The target is a DNA-binding protein from Hyphomicrobiales.

Target sequence: MTSVLVDSNIFFDVMLGSDTAEWSAGKLVELGGKRPLVVNPIIWSEIGASFASPEALSRALSGLVLEKLSLSFEVAFRAGQAHRAYRRAGGLRERTLPDFLVGAHAEVEGHAVLTRDSRRYATYFPSLEIISPETHP

Starting minibinder sequence: MEDWADLAEELVRRFPTPRDALAALEAILAKEDLPKLEKSSKYRFFAARIRLLYRRRERRRRGGRR

Predicted structure:
């Protein structure tokens, strides 16, 4: 079963609420029963900023079984290359290296990506299985 | 409450409708001494699980008449 890397915006939907919160929570529950859900240090740092301690973060997500994966140097190199290609194609500063680390992690290690925004990954990581409201309503 | 893992299943067993189960979930969380962010996260995750369990129960009942 292909694992699913969960983007920060999915967690923010569940924690903070949004127009897509019901979709995001529903997908986490649905996919979590069928496929491994994984996170990486980039995702953890992004969501962890909202919590006073690691224990508080763990309690907020205690209903989920999440695998915490590290980033390899292969992933890091691929991310740097993708980021350089983005900047050379005229890309603006709203997409920064962390976005490319997440996409590269999924591509190199064969994870699908659960996200609210498929555009973050599609151009520079075209082989990814992307699960988003646009692709899986 | 130390064992949240069974909460959704227990509420689905105890209450005949999703509405009643979700109201019970809200009441349980309102009594917890937890920060707002943790309560909102728990609510959304467990509400989604409660809804999924009711949908699966309804499919079994309808499938049994085929």
């Amino acid at each position: 079963m292909t694992s699913v890397l969960v983007d920060s915006n999915i967690f923010f939907d569940v924690m903070l609420g949004s127009d897509t919160a019901e979709w995001s929570a529903g997908k986490l529950v649905e996919l979590g029963g069928k496929r491994p859900l994984v996170v990486n240090p980039i995702i953890w740092s992004e969501i962890g900023a909202s919590f006073a301690s690691p224990e508080a973060l763990s309690r907020a997500l205690s209903g989920l079984v999440l695998e915490k994966l590290s980033l390899s140097f292969e992933v890091a190199f691929r991310a740097g290359q993708a980021h350089r290609a983005y900047r050379r194609a005229g890309g603006l500063r709203e997409r920064t290296l962390p976005d490319f680390l997440v996409g590269a992690h999924a591509e190199v290690e064969g994870h699908a990506v659960l996200t609210r925004d498929s555009r973050r990954y599609a151009t520079y990581f075209p082989s990814l299985e992307i699960i988003s409201p646009e692709t899986h309503p | 409450m130390e064992d949240w893992a069974d909460l959704a299943e227990e509420l689905v067993r105890r209450f005949p409708t999703p509405r009643d189960a979700l109201a019970a979930l809200e009441a349980i969380l309102a009594k917890e001494d937890l920060p707002k962010l943790e309560k909102s996260s728990k609510y959304r995750f467990f509400a989604a699980r409660i809804r999924l369990l009711y949908r699966r129960r309804e499919r079994r009942r309808r499938g049994g008449r085929r």

All structures and outcomes here are computed, so each verdict reflects a model's prediction of the interface rather than a laboratory measurement.

What does Lys42Phe do to the starting binder? Lys42, in its third helix, hydrogen bonds to the target's Ser62 and to the backbone of Arg59. The variant is predicted to bind worse. The model cannot place it reliably, but a plausible cause is that the phenylalanine ring can donate neither hydrogen bond.

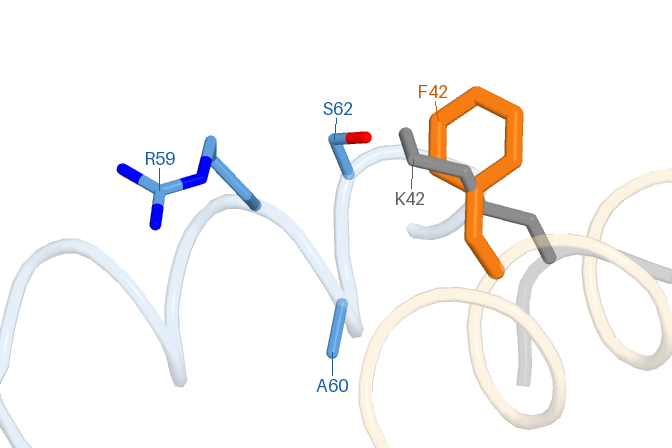
Lys42Phe beside target Arg59, Ala60 and Ser62, with the old side chain in gray, the new one in orange and target residues in blue. Throughout, dashed lines are the polar contacts of just the one model drawn; the text follows the consensus of the predictions, so the two can differ.

How does Ser40Leu+Arg49Ala fare? Ser40 hydrogen bonds to the backbone of target Met15, while Arg49 rests against target Val29. Computed binding goes down, and the binder's position becomes uncertain. Leucine lacks the hydroxyl and alanine lacks the reach, so either substitution could be responsible.

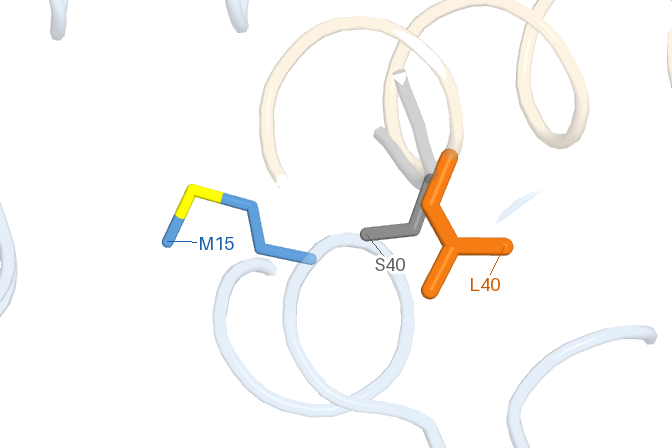
The Ser40Leu substitution beside target Met15.

What follows from Ala48Arg? Ala48 sits against Ala25 and Val29 on a target helix. This variant is far inferior by the score, with no dependable binding arrangement. A long, charged side chain probably cannot fit where a methyl group meets a nonpolar surface.

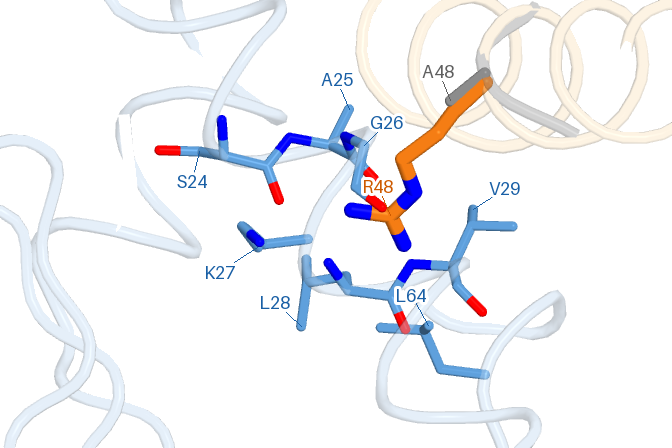
Ala48Arg overlaid on the earlier design's pose, near target Ala25, Gly26, Leu28 and Val29.

What about Leu37Thr? Leu37 lies against the target's Met15, Ser50 and Phe51. The substitution is predicted to be very harmful, and the model finds no convincing complex. Shorter and more polar, threonine likely covers the greasy methionine and phenylalanine poorly.

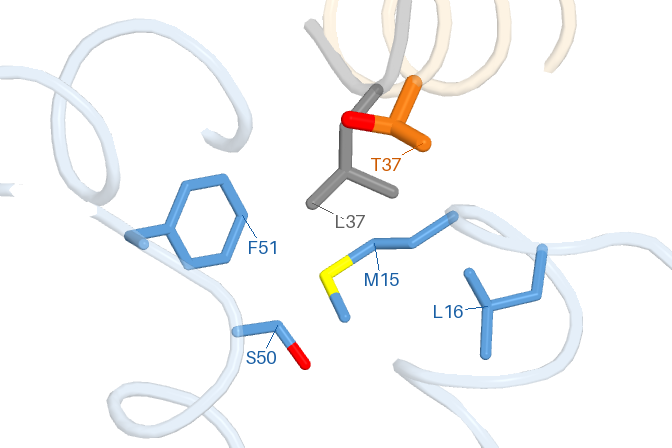
Leu37Thr overlaid on the earlier design's pose, with target Met15, Leu16, Ser50 and Phe51.

How does Arg49Tyr compare with the start? The arginine's contact is with target Val29. By the model, the variant is less likely to bind. Its contacts cannot be read with confidence, though a rigid ring may follow this surface less well than arginine's flexible chain.

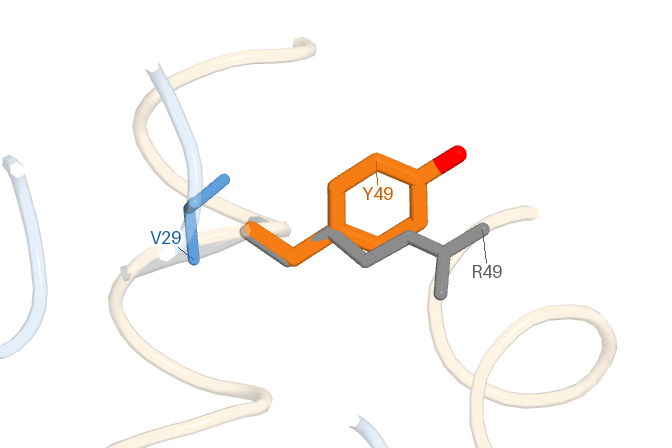
Arg49Tyr overlaid on the earlier design's pose, beside target Val29.

What is the effect of Ala48Ser? It adds a hydroxyl to the methyl group facing target Ala25 and Val29. Computed binding falls sharply, and no trustworthy placement emerges. Since serine is only a little larger than alanine, this patch seems to object to polarity, perhaps because a buried hydroxyl would lack a partner.

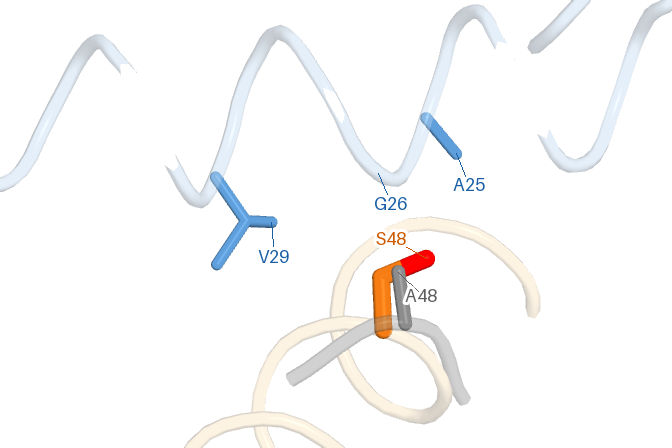
Ala48Ser with target Ala25, Gly26 and Val29.

Where does Arg44Leu lead? Arg44 both leans on target Val14 and hydrogen bonds to its backbone. The variant is predicted to bind worse, and its orientation is unresolved. Leucine could offer nonpolar contact, but it cannot supply the hydrogen bond, which is the likely loss.

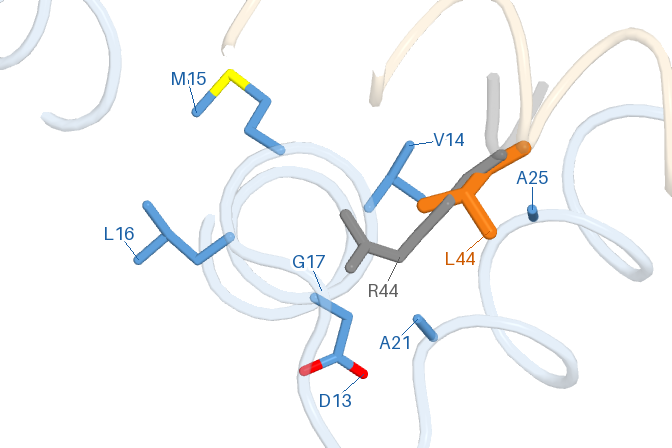
Arg44Leu near target Asp13, Val14, Met15 and their neighbors.

What happens with Ala5Pro+Lys42His? Ala5, in the binder's first helix, has no lasting contact with the target, whereas Lys42 bonds to target Ser62 and the Arg59 backbone. The pair is predicted to be helpful and becomes the best design so far. Pro5 also stays off the target, and His42 keeps only the bond to Arg59. These contacts do not explain the gain, and this variant alone cannot divide the credit.

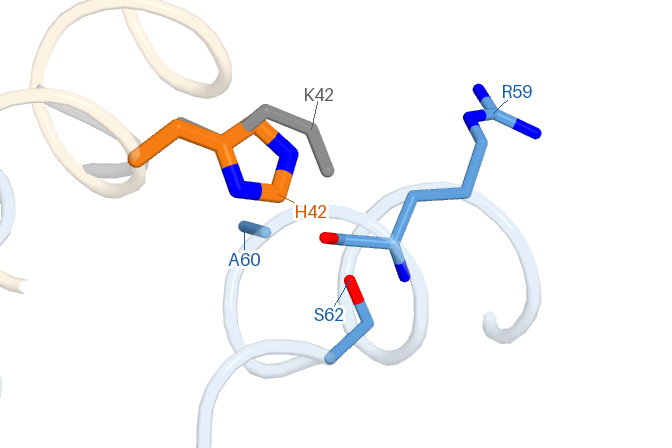
Lys42His with target Arg59, Ala60 and Ser62.

How does this new design respond to Leu52Arg? Leu52 just grazes target Val29 and Glu30. The variant is much less likely to bind, by the model, which cannot settle on a complex. Although arginine could in principle pair with Glu30, leucine may be needed to cover the edge of the nonpolar patch or to support the binder's own fold.

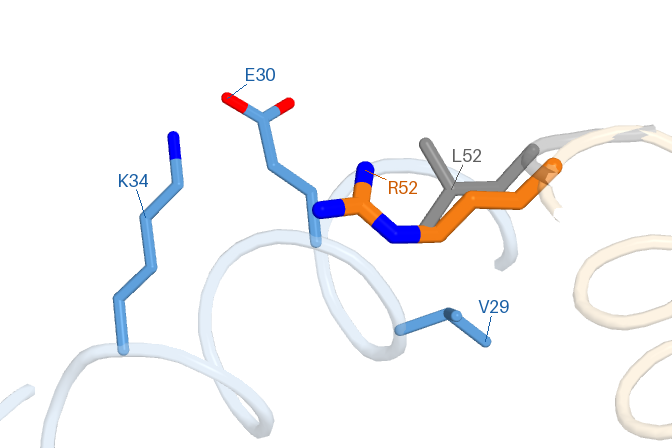
Leu52Arg near target Val29, Glu30 and Lys34.

What does His42Lys do, with Pro5 left in place? His42 hydrogen bonds to the backbone of target Arg59. Computed binding goes down. The restored lysine only brushes Arg59, Ala60 and Ser62, so histidine itself matters in this background. Its compact ring may hold a donor in place more steadily than lysine does, while phenylalanine has no donor to offer.

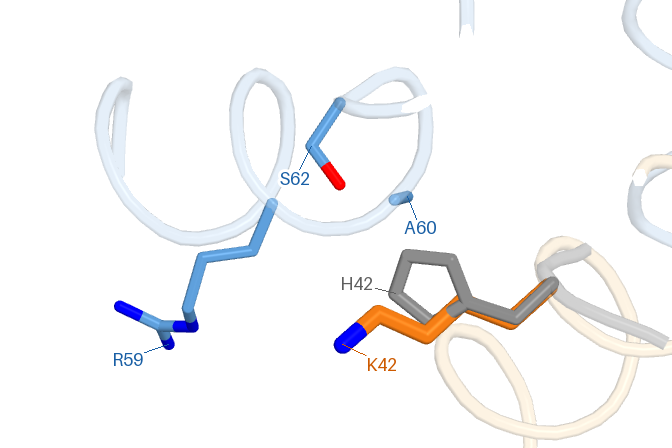
His42Lys with target Arg59, Ala60 and Ser62.

How does Leu37Ile turn out? Leu37 still meets target Met15, Ser50 and Phe51. The variant is superior by the score and is carried forward. Ile37 keeps Met15 and Phe51 but trades Ser50 for Leu16, making its partners all nonpolar. Threonine branches at the same carbon, so the advantage probably requires hydrophobic bulk as well as shape.

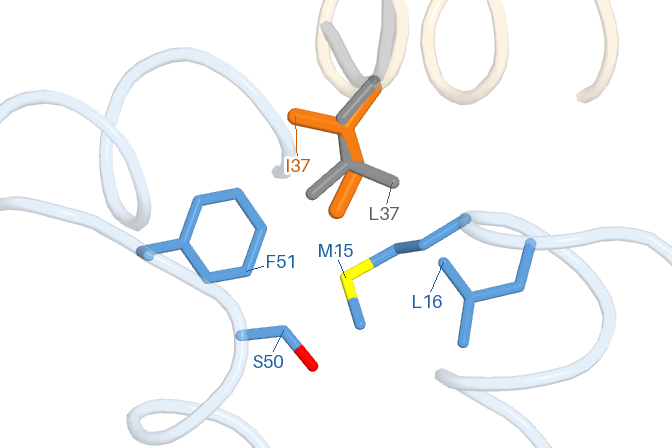
Leu37Ile with target Met15, Leu16, Ser50 and Phe51.

What does Leu52Arg do once Ile37 is present? Leu52 now makes only a glancing contact with target Val29. Again the substitution is predicted to be very harmful, leaving the binder without a reliable position. So light a contact hardly explains the penalty, which may reflect a structural role for leucine or a poor setting for a charge.

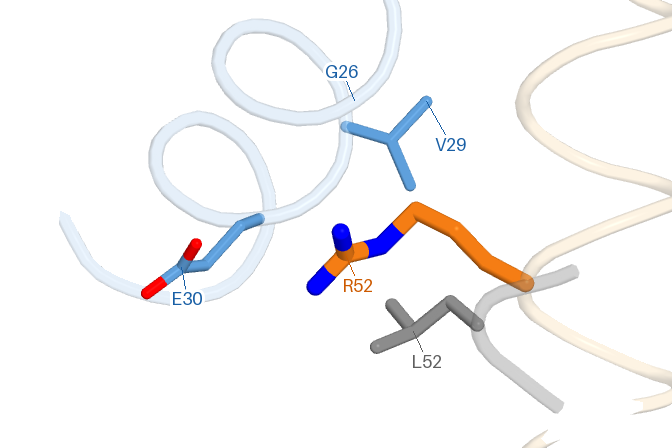
Leu52Arg near target Gly26, Val29 and Glu30.

And Arg44Val? Arg44 retains its contact and backbone hydrogen bond with target Val14. This variant is predicted to bind far worse, with no credible docking. Like leucine, valine cannot make the bond, and it is also shorter and less comfortable in a helix, which may add to the cost.

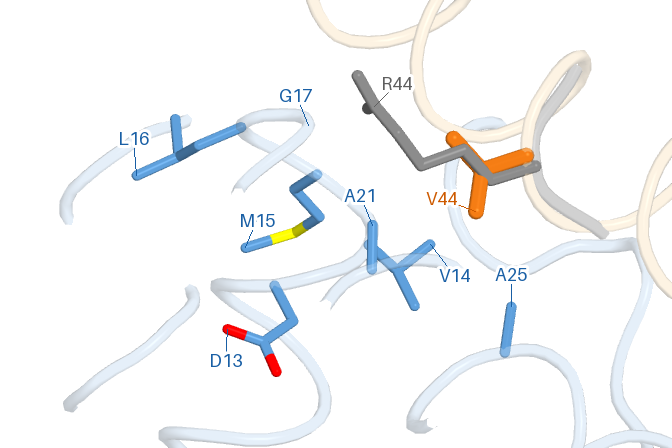
Arg44Val near target Asp13, Val14, Met15 and their neighbors.

What comes of Phe45Ile? In the best design so far, Phe45 contacts the target's Val14, Leu28, Leu61 and Leu64. Computed binding goes up, and the substitution is kept. Ile45 holds on to Val14 and Leu64, gives up Leu28 and Leu61, and adds Gly63. A smaller hydrophobic side chain may let the helix seat more comfortably, though the contacts alone do not establish this.

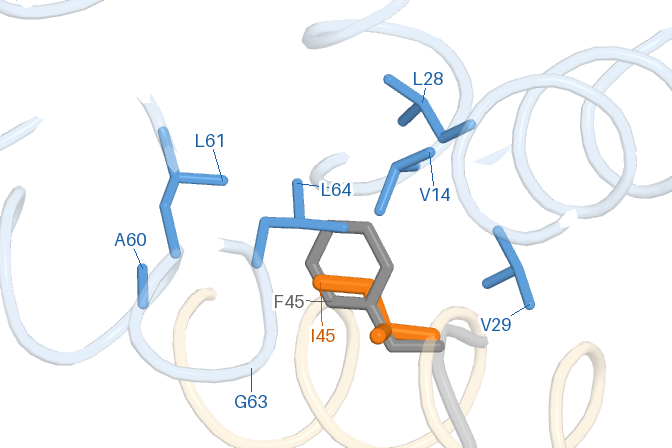
Phe45Ile with target Val14, Leu28, Leu61, Gly63 and Leu64.

How does Ser41Phe+Ala48Val perform? Ser41 touches target Met15 and Ala60 and hydrogen bonds to the Ala60 backbone, while Ala48 faces Ala25 and Val29. The variant is inferior by the score. Phe41 loses Ala60 and reaches the target's Phe11, Val14, Met15, Leu61 and Leu64, and Val48 adds Gly26.

Elsewhere, binder Leu34 gains target Arg59, and Ile45 exchanges Val14 for Ala25 and Leu28. Binder Ile37 loses Leu16, and Glu38 stops lying against Arg59. The added bulk appears to shift the helix at the expense of established contacts, but neither substitution can be singled out.

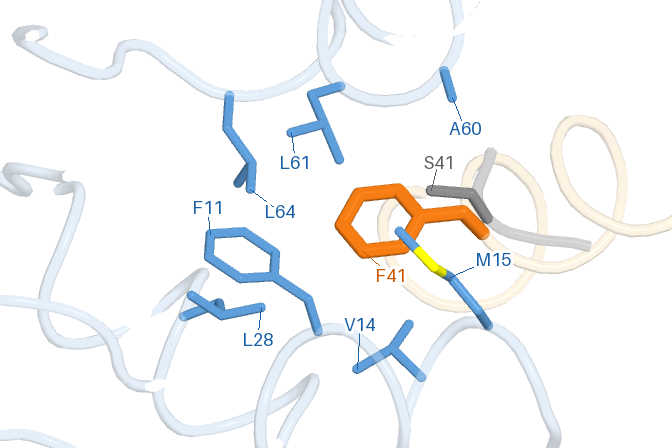
Ser41Phe with target Phe11, Val14, Met15, Ala60, Leu61 and Leu64.

What about Ser41Ala alone? It removes the hydroxyl that bonds to the backbone of target Ala60, from a residue that also touches Met15. The substitution is predicted to be harmless, with about the same result, and Ser41 is retained. Ala41 still contacts Met15 and Ala60, suggesting that a small side chain's fit counts for more here than the hydrogen bond.

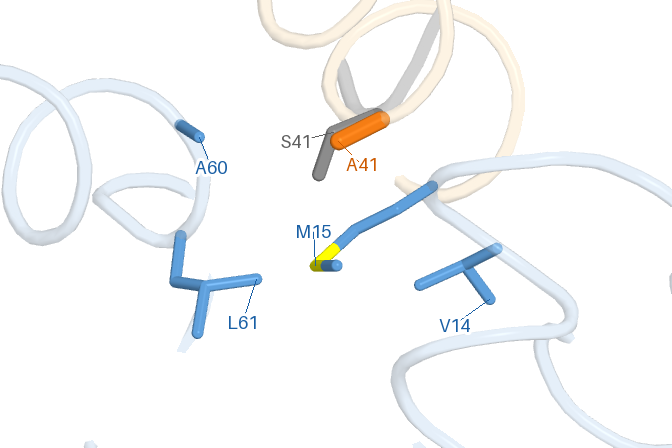
Ser41Ala with target Val14, Met15, Ala60 and Leu61.

What is the result of Ile37Leu+Glu38His? Ile37 contacts target Met15, Leu16 and Phe51. Glu38 lies along target Ala56, Arg59 and Ala60, forming a salt bridge with Arg59. Computed binding drops steeply. Leu37 loses Leu16, and His38 forfeits the salt bridge, although it gains Phe51 and a hydrogen bond to the Ala56 backbone. Binder Ser41 and His42 also lose their close fit against Ala60. Leucine was already the less favored residue at 37, and the missing charge pair probably adds to that, but His38 is never tested alone.

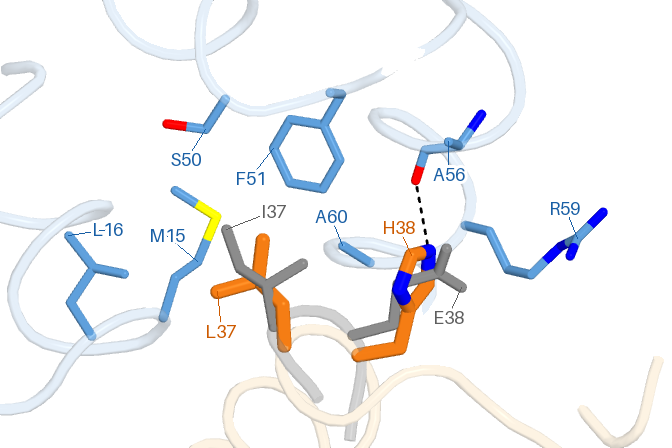
Ile37Leu+Glu38His with target Met15, Leu16, Phe51, Ala56, Arg59 and Ala60.

The best design overall carries Ala5Pro+Leu37Ile+Lys42His+Phe45Ile. It is predicted to bind far better than the start, with a confidently modelled interface.

Final sequence: MEDWPDLAEELVRRFPTPRDALAALEAILAKEDLPKIEKSSHYRIFAARIRLLYRRRERRRRGGRR

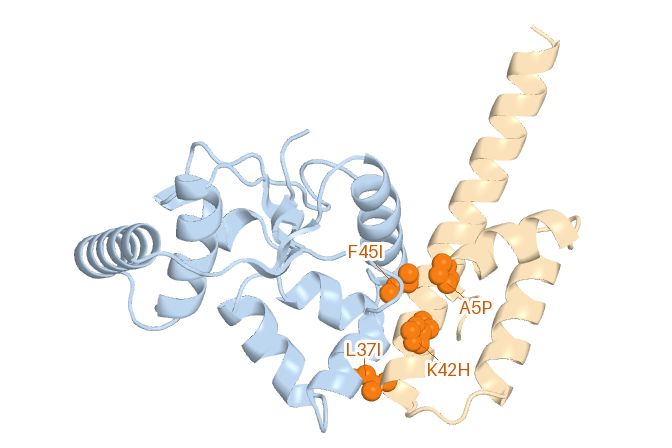
The whole final complex, with the target in pale blue, the binder in pale orange and side chains that differ from the start as orange spheres.

Against this target, the predictions favor a binder helix with closely fitted nonpolar side chains. Isoleucine suits position 37, against target Met15, Leu16 and Phe51, and position 45, against Val14, Gly63 and Leu64. Position 48 favors alanine opposite Ala25 and Val29, position 41 accepts serine or alanine, and position 52 prefers leucine to arginine.

Around these, the favored design keeps polar anchors. Binder Arg44 and His42 hydrogen bond to the backbones of target Val14 and Arg59, respectively, and Arg49 touches Val29 while bonding to the Gly63 backbone. Binder Glu38 pairs with target Arg59 and binder Arg51 with target Glu22, though neither salt bridge is tested in isolation.

The predictions argue against polar side chains at 37 and 48, arginine at 52, tyrosine at 49, purely nonpolar replacements at 42 and 44, and enlarging 41 and 48 together.